Target, a type II toxin-antitoxin system RelE/ParE family toxin from unclassified Candidatus Altiarchaeales (possibly one domain of it): MFTIIPGPGAKKFLKNLNKKIRERILNKIRGLSENPRPIGSIKVVGEKDTYRIRIGDYRVLYEIYYDREIILVAKIDRRDRIYG

Starting nanobody, numbered sequentially along the chain: QVQLQESGGGLVQPGGSLRLSCTASESLWNLNAMGWYRQISGKERELVARIKWGSGSTDYSDSVKGRFTITRDNTKNTVYLQMNSLKRGDTAVYYCNAQTTEKGRKYDIWGQGTQVTVSS

Predicted starting complex, target first:
């Protein structure tokens, strides 16, 4: 079972969201502990064991450290929505 | 520092109902489960009900099965215990619990407890 380690930017990003959205994203992230590569995760090309998942309008970038059973959540951001 | 805030305890007659709620003061990244334990006077703290946060699967002590229901709000860091058909033997201090992981080690966060008294 993997331990989730939030990076400082990811932690700050979630703190600035309303509670309902924050908990929705966190529930998806918590699922990575049992299944680090869920359906819909996409491997980031050129990065070792780095993946992203989507939750609504948001993306989560994370790195899997299999040897230590750790998942580092490196970044969370809002998907680019360019409609004026 | 994460704190658990319980509410909903009180005095009720046998056969009555109460609903407990518990909210974590901030979001937990490694939340494995939440639930309630109780301490009946003169006894050790015992599990009442627990819900695994990922799967939603529940675990109940035999003494409360069919009478108590644990649920959660996936959009909040809140868990609920509906207590029906209360008996005098359910009188106890009820403690909210959250099971988390830090540095690969499991640990528990406890609430301050709320008194439930079933008395005729």
């Amino acid at each position: 079972m993997f331990t989730i380690i939030p990076g400082p930017g990811a932690k700050k990003f979630l703190k600035n969201l309303n509670k309902k959205i924050r908990e929705r994203i966190l529930n998806k992230i918590r699922g990575l502990s049992e299944n680090p590569r869920p359906i819909g995760s996409i491997k980031v090309v050129g990065e070792k064991d780095t993946y992203r998942i989507r939750i609504g309008d948001y993306r989560v970038l994370y790195e899997i450290y299999y040897d230590r059973e750790i998942i580092l959540v490196a970044k969370i951001d809002r998907r680019d929505r360019i409609y004026g | 520092q994460v704190q658990l805030q319980e509410s909903g305890g009180g005095l009720v007659q046998p056969g009555g109902s109460l609903r407990l709620s518990c909210t974590a003061s901030e979001s937990l990244w490694n939340l494995n489960a939440m639930g309630w334990y109780r301490q009946i006077s003169g006894k050790e703290r015992e599990l009442v009900a627990r819900i695994k946060w990922g799967s939603g699967s529940t675990d109940y002590s035999d003494s409360v099965k069919g009478r108590f229901t644990i649920t959660r709000d996936n959009t909040k860091n809140t868990v609920y215990l509906q207590m029906n058909s209360l008996k005098r033997g359910d009188t106890a201090v009820y403690y909210c619990n959250a099971q988390t992981t830090e540095k690969g080690r499991k640990y528990d966060i406890w609430g301050q407890g709320t008194q439930v008294t079933v008395s005729s």

Nothing was measured in a laboratory: every structure and outcome below is a computer prediction.

## Round 1

E26D/L28F/T101I underperformed the starting design in silico. The swaps shortened an acid and added an aromatic ring in CDR1, and removed a hydroxyl in CDR3. Neither design docked reliably, so contacts offered no explanation, and the start remained the template.

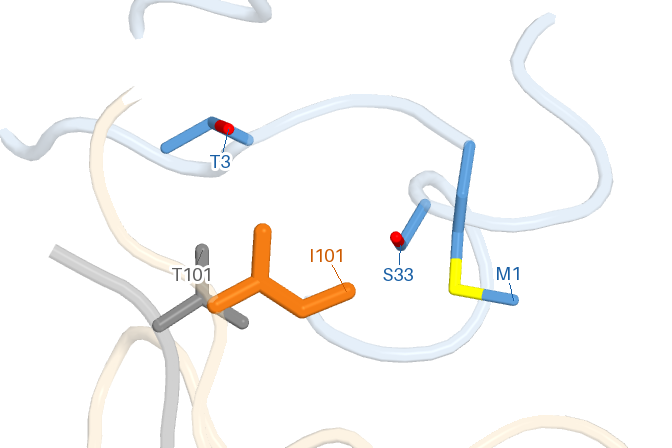
T101I near target Met1, Thr3 and Ser33, with the old side chain gray, the new one orange and target residues blue. Dashes in these pictures mark polar contacts in a single prediction; the description keeps to bonds found in a majority of the models.

## Round 2

T101V alone was predicted to bind more weakly than the template. Valine kept threonine's branched shape without its hydroxyl, but the binding mode remained undefined.

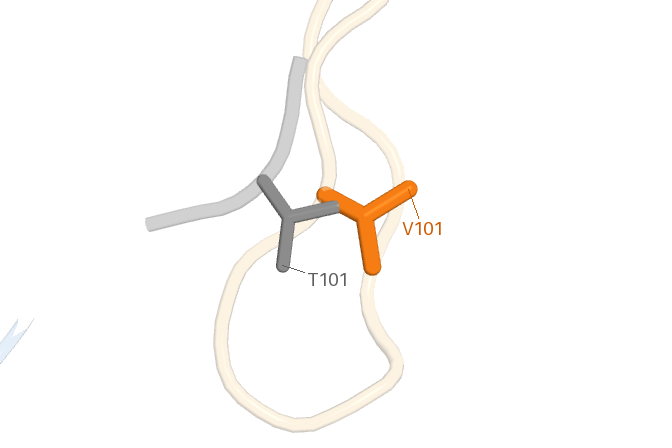
T101V, with the old binder superposed on the new pose and no target residue close enough to draw.

## Round 3

L31I/G104E underperformed in silico. Neither the β-branched side chain in CDR1 nor the added negative charge in CDR3 came with a credible interface.

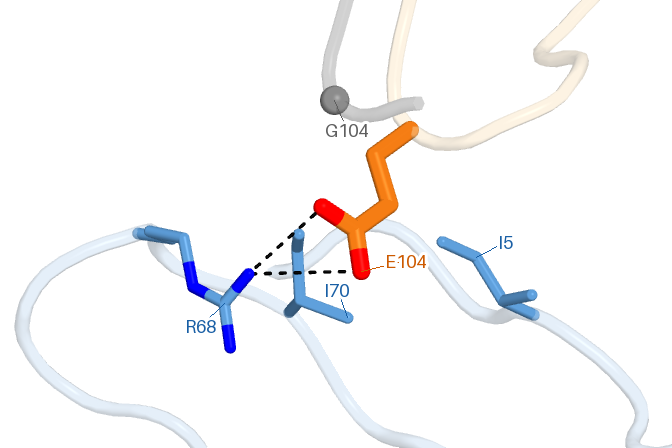
G104E near target Ile5, Arg68 and Ile70, with the old binder superposed on the new pose.

## Round 4

Weaker binding was predicted for L31G/W53L. The pair removed hydrophobic bulk from CDR1 and CDR2, and the nanobody's placement stayed uncertain.

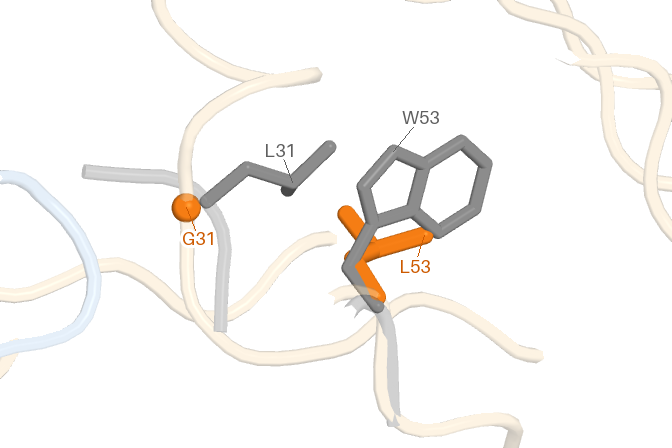
W53L and L31G, with the old binder superposed on the new pose and no target residue within drawing range.

## Round 5

E26W/W29I/L31Q also underperformed the template in silico. It moved tryptophan along CDR1 and made position 31 polar, again leaving no dependable contacts to interpret.

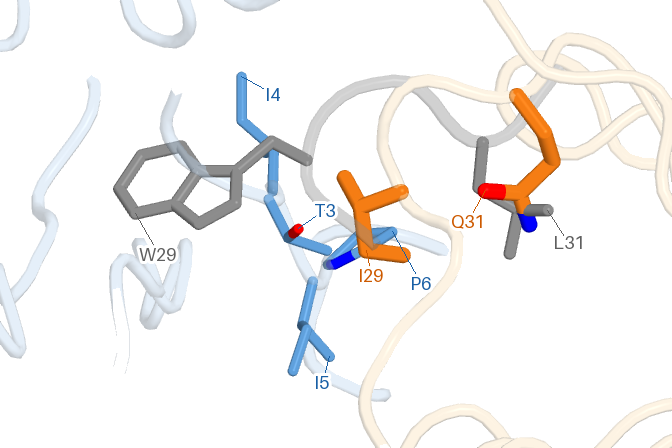
W29I and L31Q near target Thr3, Ile4, Ile5 and Pro6, with the old binder superposed on the new pose.

## Round 6

G54A was predicted to bind far more tightly and became the template. The nanobody now adopted a well-defined pose, with Ala54 in CDR2 resting against target Arg30 and hydrogen-bonding through its backbone to Asn27 on the same helix. The added methyl may have both supplied a packing surface and restrained a loop that glycine had left flexible.

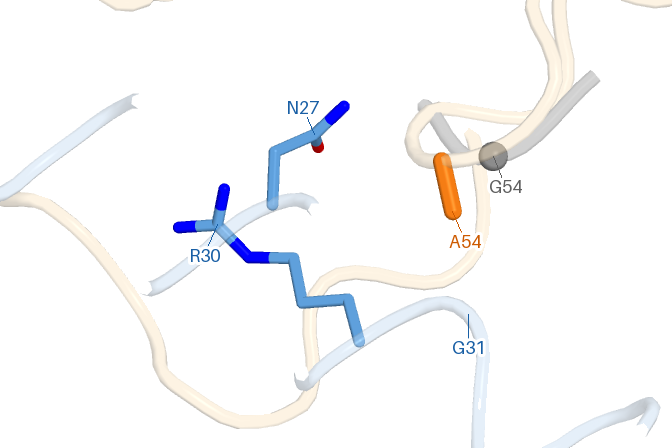
G54A beside target Asn27, Arg30 and Gly31.

## Round 7

S27R/W53A underperformed by a wide margin in silico, and the defined pose was lost. In the template, Ser27 in CDR1 hydrogen-bonded to target Glu23 and Arg30, while Trp53 in CDR2 lay against that same arginine. A long cation probably suited this basic helix poorly, and alanine could not replace the indole surface, but the two effects were not separated.

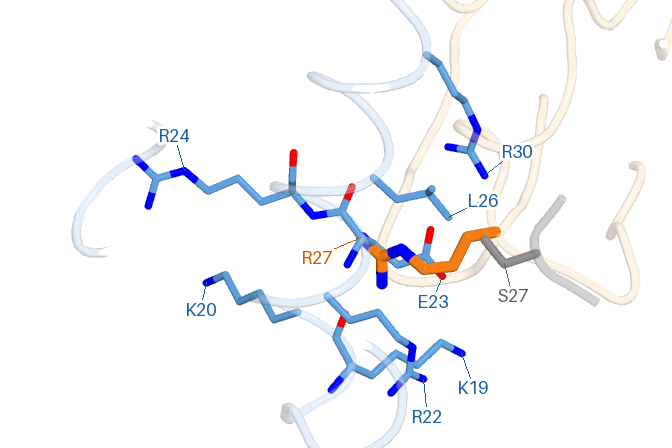
S27R near target Glu23, Arg30 and neighboring residues, with the variant superposed on the earlier design's pose.

## Round 8

T101V, now on the Ala54 template, was predicted to bind far more weakly. Thr101 in CDR3 had leaned on target Thr3, whereas the variant had no reliable pose. That one contact did not explain so large an effect from so conservative a swap.

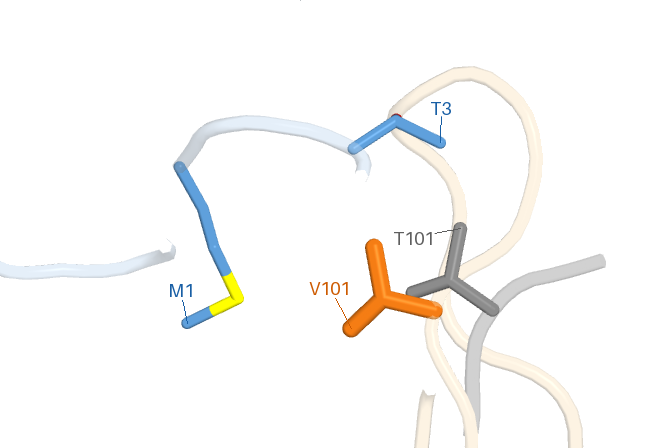
T101V near target Met1 and Thr3.

## Round 9

S27T/T101S underperformed the template in silico. Binder Thr27 kept the hydrogen bond to target Glu23 but lost the one to Arg30, and the smaller Ser101 only grazed target Thr3. Binder Ala54 also lost its backbone bond to target Asn27. Keeping both hydroxyls was not enough, suggesting that side-chain shape mattered too.

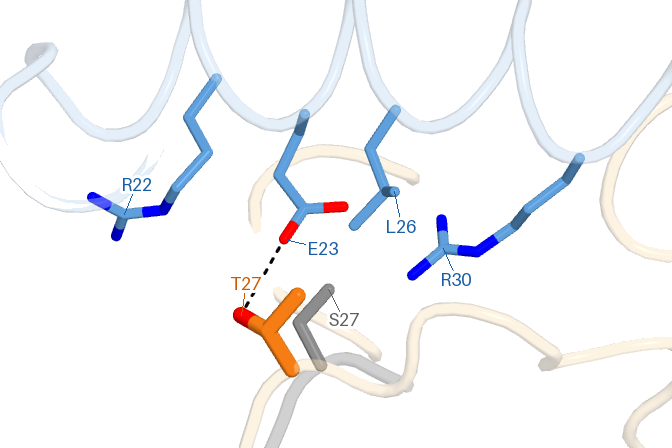
S27T beside target Arg22, Glu23, Leu26 and Arg30.

## Round 10

Tighter binding was predicted for N32Y/K103Q, which became the template. Asn32 in CDR1 had only brushed target Met1 and Ser33. Tyr32 reached further, laying its ring against target Met1 and Glu34 and hydrogen-bonding to the latter. In CDR3, Gln103 lightly touched target Thr3, where lysine had made no lasting contact.

Binder Trp53 and Gly104 gained backbone hydrogen bonds to target Asn27 and Thr3, respectively, while binder Thr101 loosened from Thr3. The tyrosine contacts were a plausible source of the gain, although neither swap was tested alone.

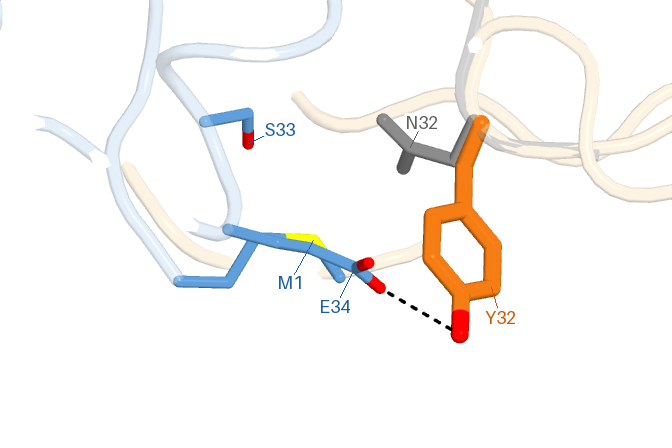
N32Y beside target Met1, Ser33 and Glu34.

## Round 11

On this template, T101V underperformed in silico. Binder Val101 packed against target Met1, which threonine had only skimmed, and binder Gln103 gained a backbone bond to target Thr3. However, Asn30 in CDR1 lost both its packing against target Ile4 and its hydrogen bond to that residue's backbone, a cost that may have outweighed the CDR3 gains.

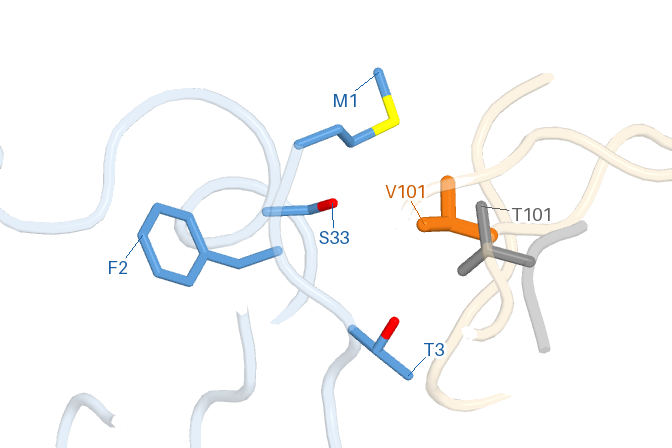
T101V near target Met1, Phe2, Thr3 and Ser33.

## Round 12

L28T/T100I/T101V far outperformed the template in silico and replaced it. Binder Val101 now packed against both Met1 and Thr3 of the target, and binder Asn30 kept its hold on target Ile4. Binder Gln103 gained the backbone bond to target Thr3, and binder Trp29 added packing against target Ala10.

The companion swaps added no contacts of their own. Thr28 in CDR1 kept leucine's backbone bond to target Arg30, and position 100 in CDR3 still had no steady partner. Since valine alone had underperformed, one or both companions presumably helped the loops accommodate it.

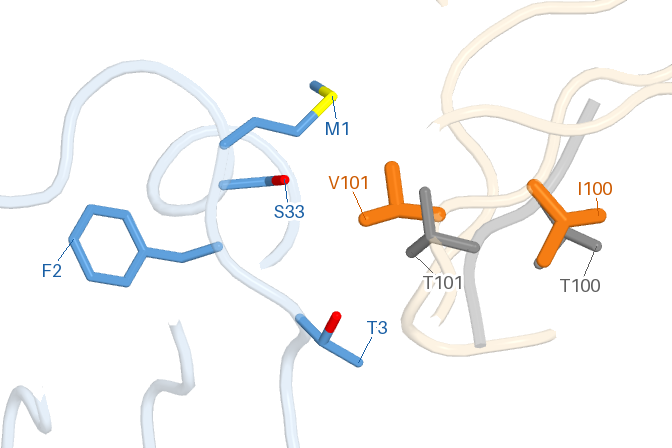
T101V and T100I near target Met1, Phe2, Thr3 and Ser33.

## Round 13

Far weaker binding was predicted for S27H/T28S/L31I, which no longer docked reliably. These CDR1 positions had all met target Arg30: Ser27 through a hydrogen bond, Thr28 through its backbone and Leu31 only marginally. Histidine may have been too bulky for serine's place by target Glu23 and Arg30, though the other swaps could have contributed.

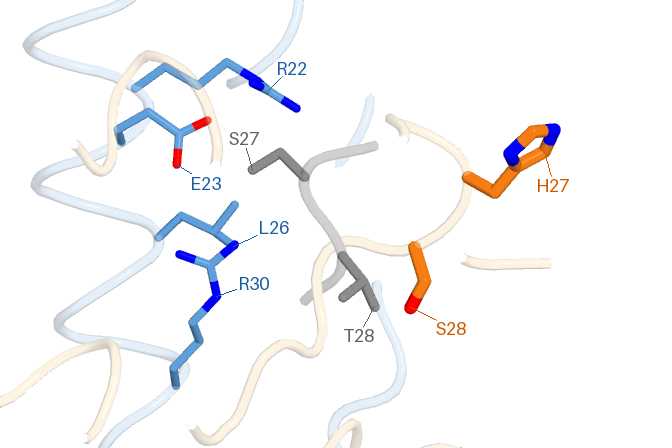
S27H and T28S near target Arg22, Glu23, Leu26 and Arg30, with the variant superposed on the earlier design's pose.

## Round 14

T28L/Q103R/G104S was predicted to bind more weakly than the template. All three positions kept their backbone bonds, and binder Ser104 added hydrogen bonds to the target's Met1 backbone and Glu69, also packing against the latter. In CDR1, however, Trp29 traded target Ile4 for Lys11, and Asn30 lost its Ile4 contacts. The richer CDR3 contacts apparently did not compensate for slippage along the target strand.

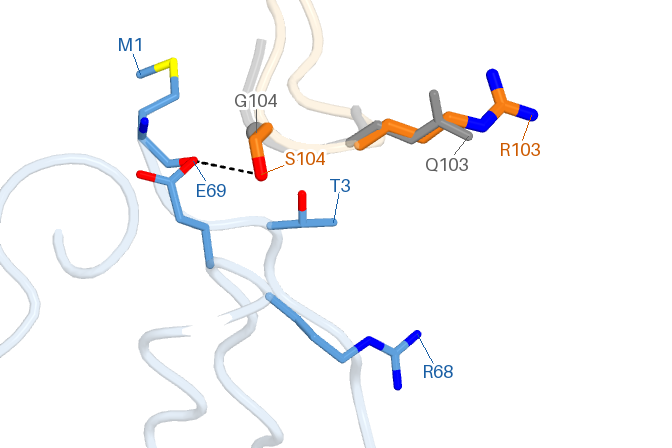
G104S and Q103R beside target Met1, Thr3, Arg68 and Glu69.

## Round 15

K106P underperformed sharply in silico, leaving no dependable pose. Lys106 in CDR3 had packed against target Met1, probably through its aliphatic stem. Proline lacks that reach and restricts the backbone, either of which could have disrupted the fit.

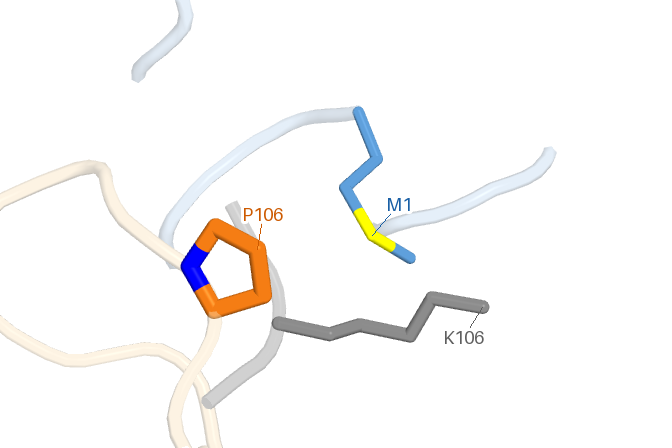
K106P near target Met1, with the variant superposed on the earlier design's pose.

## Round 16

Y107E was predicted to bind more weakly. Neither side chain at this CDR3 position made steady contact with the target. Even so, binder Asn30 let go of target Ile4, binder Val101 lost its packing against target Thr3, and binder Trp29 picked up target Lys11. The tyrosine may have supported the loops from within the nanobody.

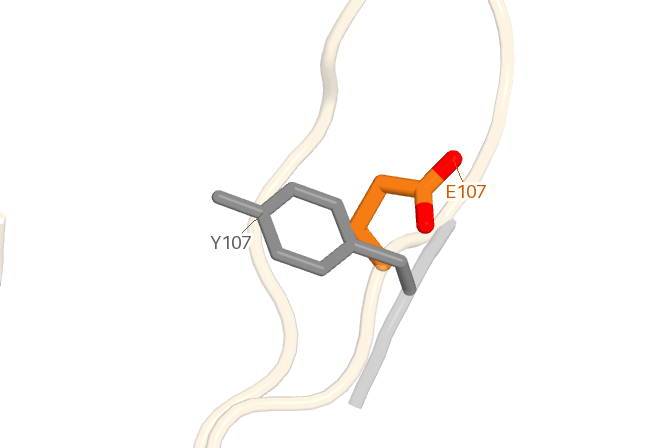
Y107E, with no target residue near enough to draw.

## Round 17

S27K/Y32E/G104M greatly underperformed in silico, with no trustworthy pose. Each swap altered a hydrogen-bonding position. Binder Lys27 would bring positive charge toward target Arg30, binder Glu32 would face the like-charged target Glu34, and binder Met104 added bulk where glycine had bonded to target Thr3. Any of these could have been responsible.

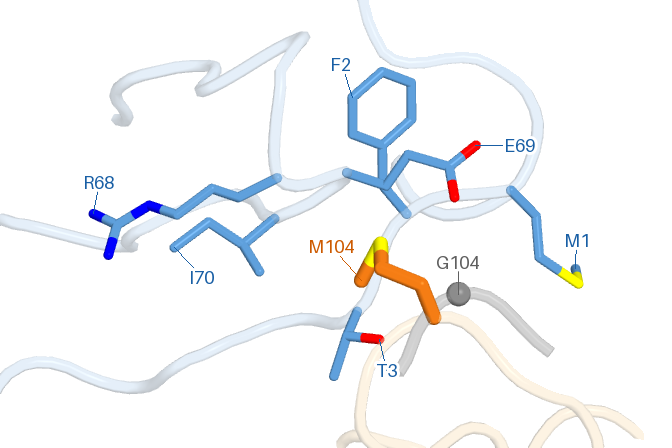
G104M near target Met1, Thr3, Glu69 and their neighbors, with the variant superposed on the earlier design's pose.

## Round 18

Y32G/G104S was predicted to bind far more weakly. Binder Gly32 retained none of tyrosine's contacts with target Met1 and Glu34. Binder Ser104 lost glycine's backbone bond to target Thr3, and binder Val101 no longer packed against Thr3. Because Ser104 had engaged the target in round 14, the missing ring was the likelier cause, though it was not isolated.

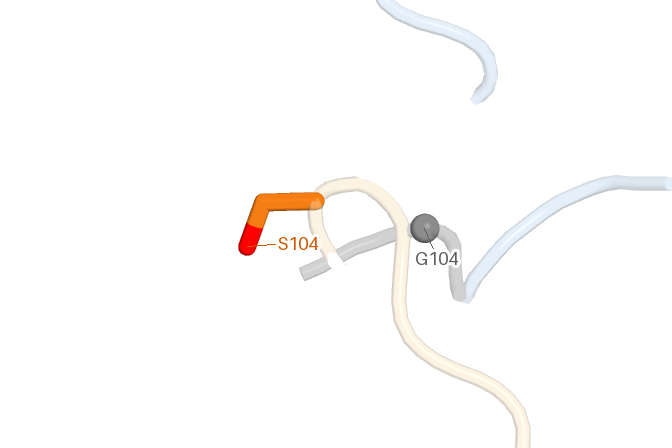
G104S, with the old binder superposed on the new pose and no target residue close enough to show.

## Round 19

T28L/V101S/Q103R underperformed heavily in silico and could not be placed reliably. The template's backbone bonds from positions 28 and 103 to target Arg30 and Thr3 had survived the same leucine and arginine in round 14. This pointed tentatively to binder Ser101, which offered less surface than valine for packing against target Met1 and Thr3.

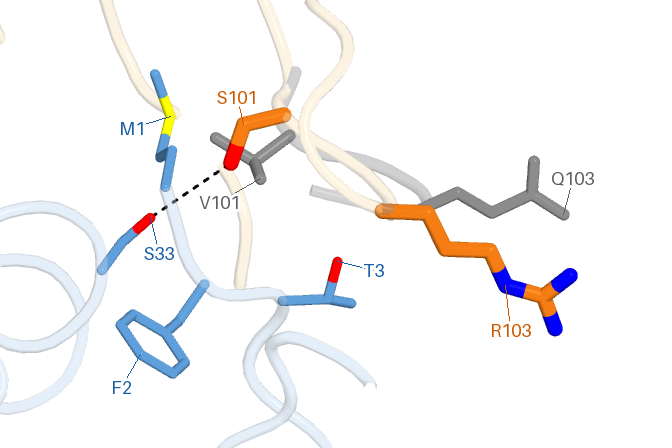
V101S and Q103R near target Met1, Phe2, Thr3 and Ser33.

## Final design and target preferences

The best design was the round 12 template, carrying L28T/N32Y/G54A/T100I/T101V/K103Q. It had a confidently modelled interface and was predicted to bind far more tightly than the start.

Final sequence: QVQLQESGGGLVQPGGSLRLSCTASESTWNLYAMGWYRQISGKERELVARIKWASGSTDYSDSVKGRFTITRDNTKNTVYLQMNSLKRGDTAVYYCNAQIVEQGRKYDIWGQGTQVTVSS

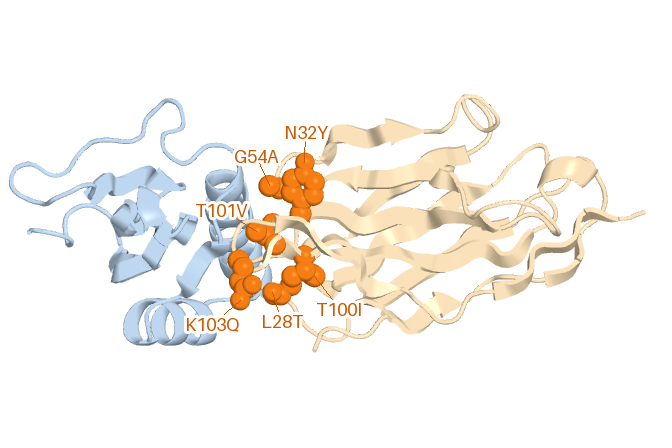
The final complex, with the target pale blue, the binder pale orange and side chains that differ from the start as orange spheres.

Along the target's Glu23–Glu34 helix, the predictions favored a small hydroxyl at binder position 27, aromatics at 32 and 53, and alanine over glycine at 54, the only gain traced to a single swap. Binder Lys52 formed a salt bridge with target Glu34, and framework Thr75 met target Lys19 and Lys20, but neither was varied.

The large hydrophobic ring of binder Trp29 lay against target Ile4, Pro6, Ala10, Leu14, Leu26, Ile29 and Val73. Beside it, binder Asn30 hydrogen-bonded to the target's Ile4 backbone, and variants that lost this bond consistently underperformed in silico.

At the target's N-terminus, the predictions favored aliphatic packing from binder Val101 and Lys106, with backbone bonds from Gln103 and Gly104 to target Thr3. Valine was favored only alongside Thr28 and Ile100. The predictions disfavored proline at binder position 106, glutamate at 107 and, in combinations only, bulky or basic residues at 27, removal of the rings at 32 or 53, and serine at 101. Overall, they favored keeping CDR1 anchored on the target's Ile4 over adding CDR3 contacts at its expense.